# Shaping a minibinder against a clostridial C_GCAxxG_C_C protein

The target is a C_GCAxxG_C_C family protein from Clostridia, or possibly one domain of it. Its site combines a helical stretch rich in greasy side chains with nearby polar and charged loops. The binder has 77 residues in three helices. Every structure and binding effect described here is calculated, and none is measured.

Target sequence: MGYGSELSNCAEEFMKQGDNCCEAVVRAANKVWNLELAPEAIAVTSLFKEGMDSGCTCGALVGMVMISGILKNRYGHSLNDKLAADLTSRFRTKFGSTCCRVICKQRSLWEKISRQGCIALTAKTAGMLEEVWADVRNNADQNLRDHTHAQ

Starting binder: SKLSREEMMRYFREIVVLYLEAEEAPDYSEELEYISAAEALFNQLMKEVGIDEEEMAEFEEEMKKLFDEIIEELENQ

At the start, binder I15, Y19, F42, E60, M63 and F67 surround the target's L109, W110 and I113, while binder Y28 and L32 reach the loop holding target E50 to G55. Each variant is built on the running best and compared with it. Edited positions always belong to the binder.

## Helix 2 and its neighbors

What follows from V to F at position 16, Y to Q at position 28 and E to Y at position 39? V16 grazes target L109, Y28 lies against target D53, S54, G55 and R101, and E39 brushes target R115.

Prediction: The variant is disfavored by the calculation, and no reliable pose emerges. Losing the broad ring of Y28 could be costly, but either new aromatic might also crowd the interface.

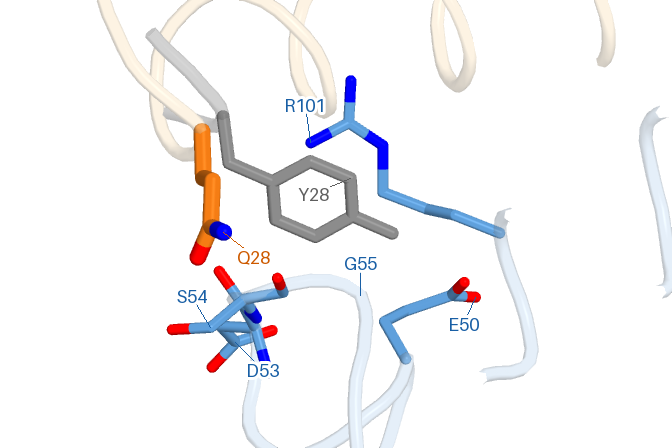
Y to Q at position 28 near target E50, D53, S54, G55 and R101, with the old side chain gray, the new one orange and target residues blue. The close-ups each come from a single predicted structure, whose polar contacts are dashed; the description keeps to bonds found in a majority of the models.

How about E to P at position 31, where glutamate forms a salt bridge with target R101?

Prediction: This is a poorer predicted binder, which the model cannot place with confidence. Beyond removing the charge, proline lacks the backbone NH that a helix needs, so it probably distorts helix 2.

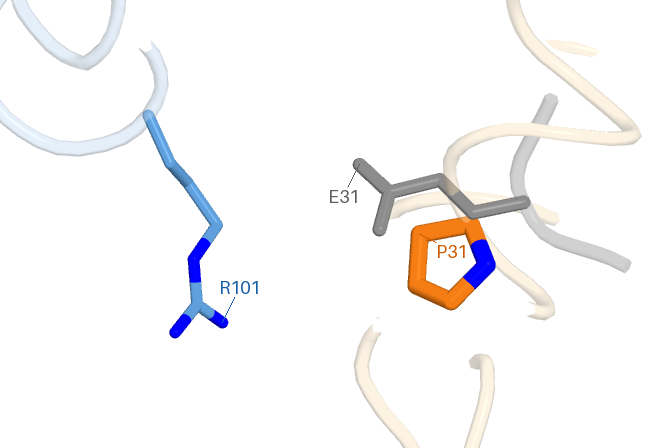
E to P at position 31, beside target R101.

What if A to S at position 40 accompanies E to F at position 60? A40 has no lasting target contact, and E60 rests on target W110.

Prediction: The pair is predicted to improve binding and becomes the running best. F60 settles against target S114, S40 stays clear of the target, and binder Y28 leaves target D53. Added nonpolar packing may help, though neither edit is tested alone.

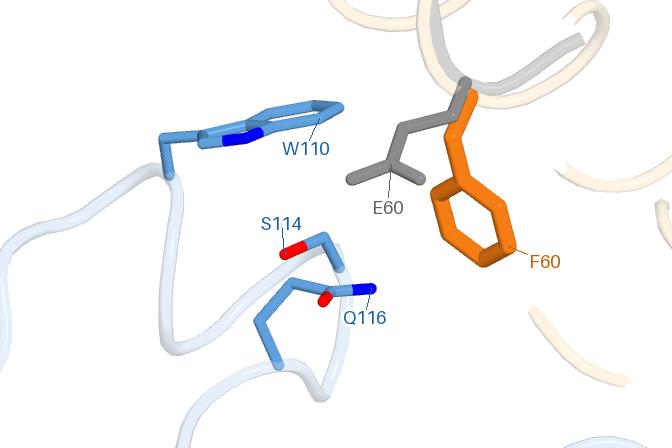
E to F at position 60, with target W110, S114 and Q116.

Does E to Q at position 39 matter? In the running best, this glutamate lies near another negative charge, target E50.

Prediction: The calculation sees little difference, so the edit is not kept. Q39 hydrogen-bonds to the backbone of target K112 and touches I113. Binder F42 and I71 gain packing, but F60 loses target S114, so gains and losses may cancel.

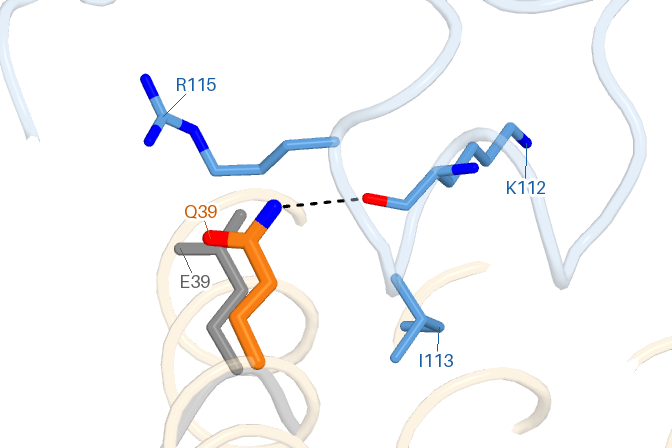
E to Q at position 39, with target K112, I113 and R115.

What about N to D at position 43, where asparagine only skims target R115?

Prediction: Modelled binding is essentially unchanged, and the running best stands. D43 finds no steady partner, and binder Y19 loses a hydrogen bond to the backbone of target K112. In this pose, the acid seems poorly placed to use the arginine.

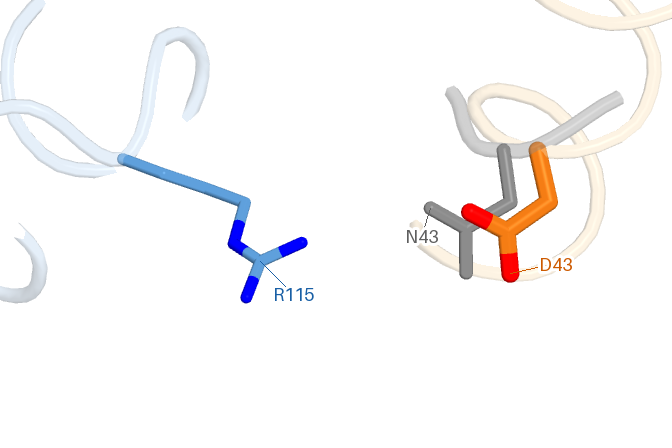
N to D at position 43, beside target R115.

## The flanking helices and the loop contact

Consider F to K at position 12 with S to H at position 36. Neither original residue holds a steady target contact, so what happens?

Prediction: The variant is less likely to bind, by the model, and has no convincing pose. Target contacts do not explain this. One possibility is that F12 supports the binder's own core, where lysine would fit badly.

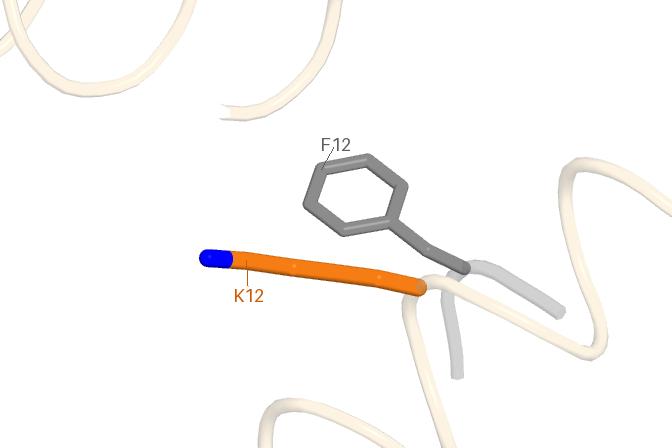
F to K at position 12, with no target residue close enough to draw.

What does E to K at position 23 do? E23, on helix 1, makes a salt bridge with target K112.

Prediction: The edit is predicted to impair binding, leaving the placement uncertain. Reversing the charge would set lysine against lysine, likely turning attraction into repulsion.

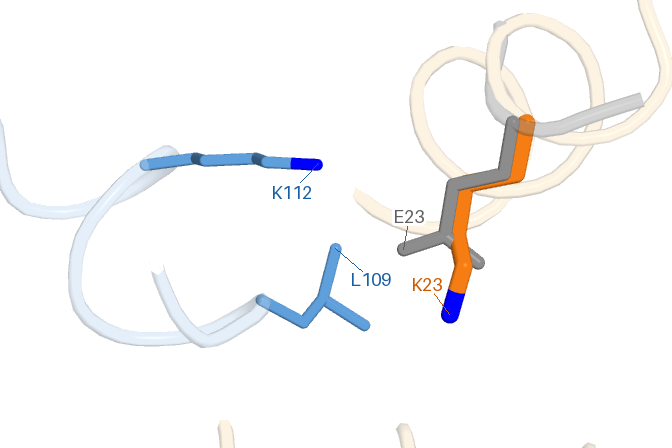
E to K at position 23, with target L109 and K112.

How does F to W at position 60 fare, given that F60 sits against target S114?

Prediction: It comes out about level, and F60 stays. W60 reaches both target W110 and S114, while binder Y19 loses its hydrogen bond to the target's K112 backbone. The larger ring apparently brings no net benefit.

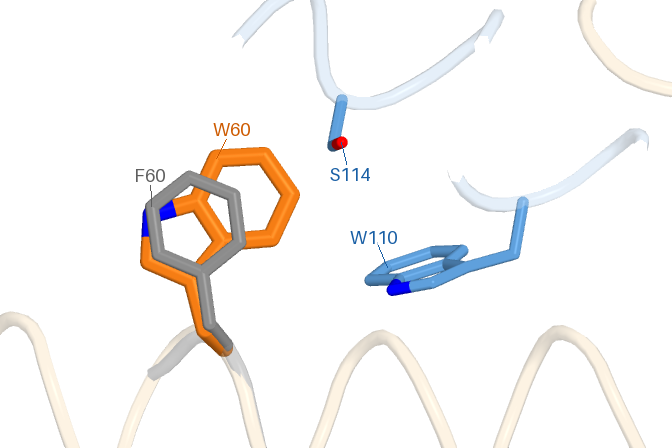
F to W at position 60, with target W110 and S114.

What of Y to H at position 28 together with F to H at position 67? Y28 lies on target S54, G55 and R101 and hydrogen-bonds to the G55 backbone. F67 covers target L109, W110 and I113.

Prediction: This is a far poorer predicted binder, with no dependable pose. Histidine is smaller and more polar than either residue, so both patches may lose packing at once. Their shares of the loss cannot be separated.

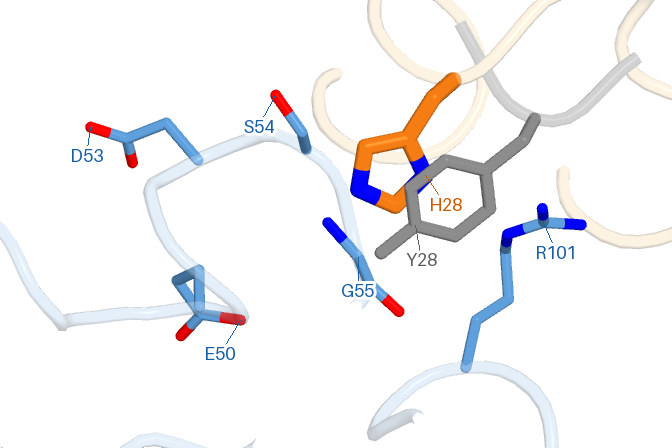
Y to H at position 28, with target E50, D53, S54, G55 and R101.

## Around target W110 and R115

Take S to H at position 36, E to Q at position 39 and F to E at position 60. S36 has no steady partner, E39 is near target E50, and F60 touches target S114. How does the combination do?

Prediction: It is favored by the calculation and becomes the running best. The pose shifts. H36 hydrogen-bonds to target E50, while Q39 bonds to the target's K112 backbone and lies against I113 and R115. The restored E60 packs against and hydrogen-bonds to target W110, although binder Y19 gives up some contacts. Q39 alone made little difference, so the gain presumably needs at least one of its companions.

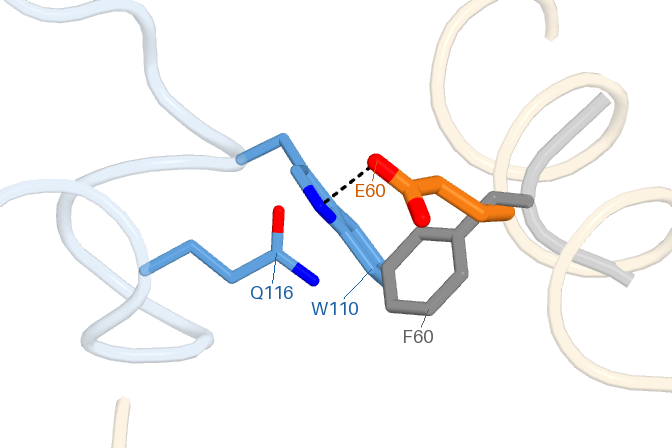
F to E at position 60, with target W110 and Q116.

What comes of F to Y at position 42 plus E to Q at position 60? F42 nestles among target W110, I113 and S114, and E60 has its hydrogen bond to W110.

Prediction: These edits are predicted to diminish binding and are dropped. Y42 keeps target I113 and S114 but loses W110, as does binder K64. Q60 touches that tryptophan without the hydrogen bond. A looser fit around W110 is the likely cause.

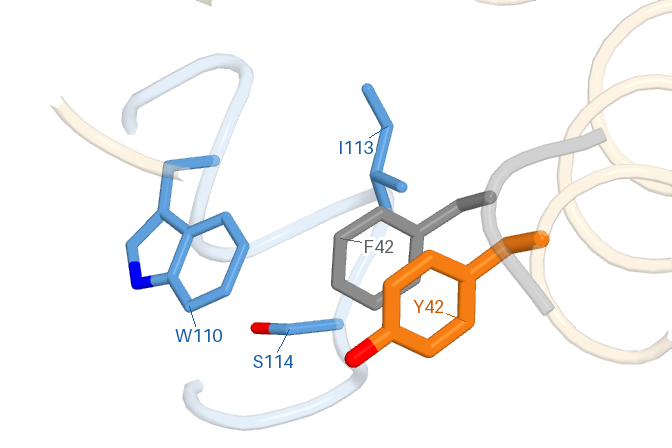
F to Y at position 42, with target W110, I113 and S114.

What does N to D at position 43 do in the present design, where N43 has no steady target contact?

Prediction: The edit is predicted to boost binding greatly, giving a new running best. D43 forms a salt bridge with target R115, even as binder E60 loses its hydrogen bond to target W110. The same edit was neutral earlier. The shifted pose, or the removal of the nearby negative charge at binder position 39, may be what lets the pair form.

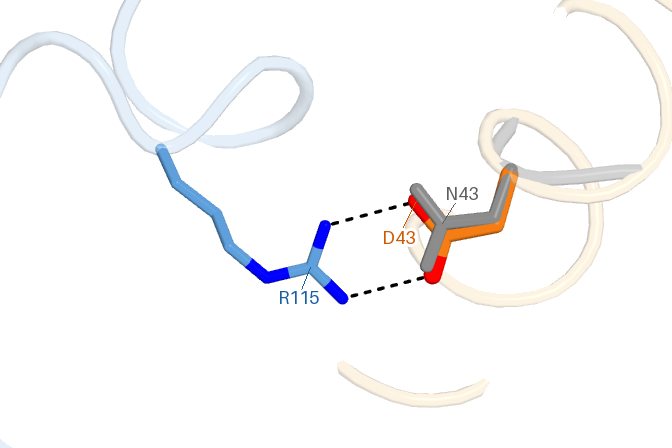
N to D at position 43, next to target R115.

## Helix 3 and the E50 loop

How do Y to W at position 28, E to M at position 31 and M to F at position 63 work together? Y28 rests on target S54, G55 and R101, E31 now only grazes target K105 and K112, and M63 touches target W110.

Prediction: The model rates the variant about the same, so it is not carried forward. W28 keeps those neighbors, adds target E50, C100 and C104, and hydrogen-bonds to the E50 backbone. M31 has no steady partner, F63 stays on target W110, and binder F42 loses target S114. Large rings seem tolerated at 28 and 63, but more contacts need not mean better predicted binding.

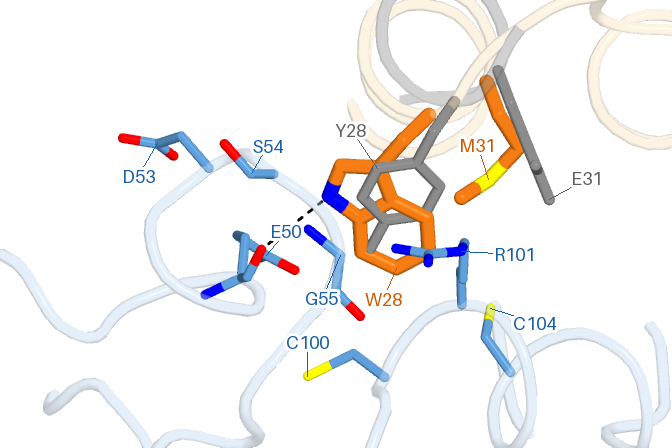
Y to W at position 28 and E to M at position 31, with target E50, D53, S54, G55, C100, R101 and C104.

What about K to Y at position 64 with L to Q at position 66? K64 leans on target W110, and L66 has no lasting target contact.

Prediction: The variant is strongly disfavored by the calculation. Yet Y64 both packs against and hydrogen-bonds to target W110, Q66 remains off the target, and binder E31 regains its bridge to target R101. The contacts do not account for the drop. Perhaps replacing L66 weakens the binder's own helix packing.

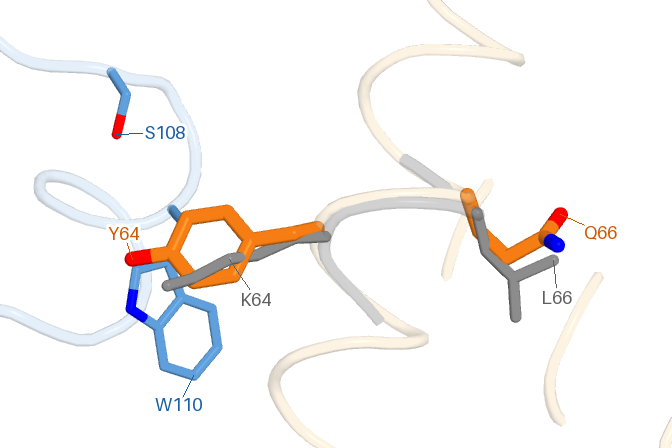
K to Y at position 64 and L to Q at position 66, with target S108 and W110.

What happens with E to M at position 23 and M to V at position 63? E23 pairs with target K112, and M63 lies on target W110.

Prediction: The result is a poorer predicted binder and is set aside. M23 makes only glancing contact with target K112. V63 still touches target W110 and binder E60 regains its hydrogen bond there, but binder F67 slips off. The lost salt bridge, the shorter branched valine or both could be responsible.

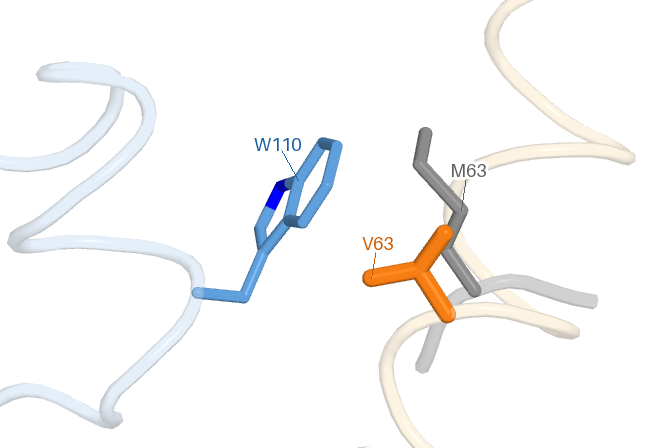
M to V at position 63, beside target W110.

How does S to D at position 29 fare with L to R at position 32? S29 has no steady partner, and L32 rests against target E50.

Prediction: The variant is more likely to bind, by the model, and becomes the running best. R32 forms salt bridges with target E50 and D53, despite the like charge of target K49 nearby. D29 merely brushes target D53. Matching the acidic loop with a positive charge is the plausible benefit, though arginine is not tested alone.

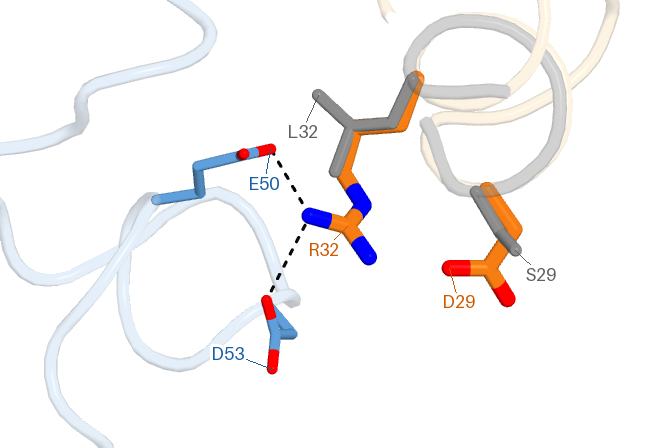
L to R at position 32 and S to D at position 29, with target E50 and D53.

## The whole interface

The overall best design carries D29, R32, H36, Q39, S40 and D43, with position 60 back at glutamate. It is a far better predicted binder than the start, and its interface is modelled with confidence.

Final binder: SKLSREEMMRYFREIVVLYLEAEEAPDYDEEREYIHAAQSLFDQLMKEVGIDEEEMAEFEEEMKKLFDEIIEELENQ

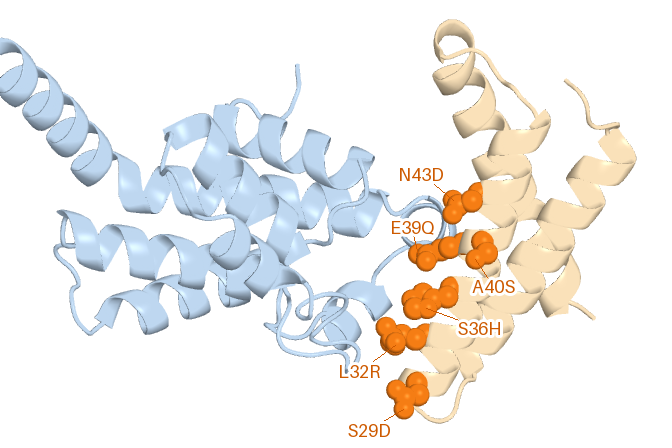
The final complex, with the target pale blue, the binder pale orange and side chains that differ from the start as orange spheres.

The predictions favor a nonpolar cradle around target L109, W110 and I113, supplied by binder I15, V16, Y19, A38, F42, M63, F67 and I71, with E60 and K64 also lying on W110. They favor a large aromatic at binder position 28, tyrosine or tryptophan, against target S54, G55 and R101.

Around that packing, they favor matched polar partners. The clearest is binder D43 with target R115, which pays off in the design containing H36, Q39 and E60. Binder R32 and H36 meet the target's acidic loop, Q39 bonds to the target's K112 backbone, and E31 pairs with target R101.

The single edits to avoid are proline at binder position 31 and lysine at 23. With less certainty, because the edits came in groups, the predictions also argue against smaller polar residues at 28 and 67, tyrosine at 42 or 64, valine at 63, and polar replacements for F12 and L66, even though those two make no steady contact with the target.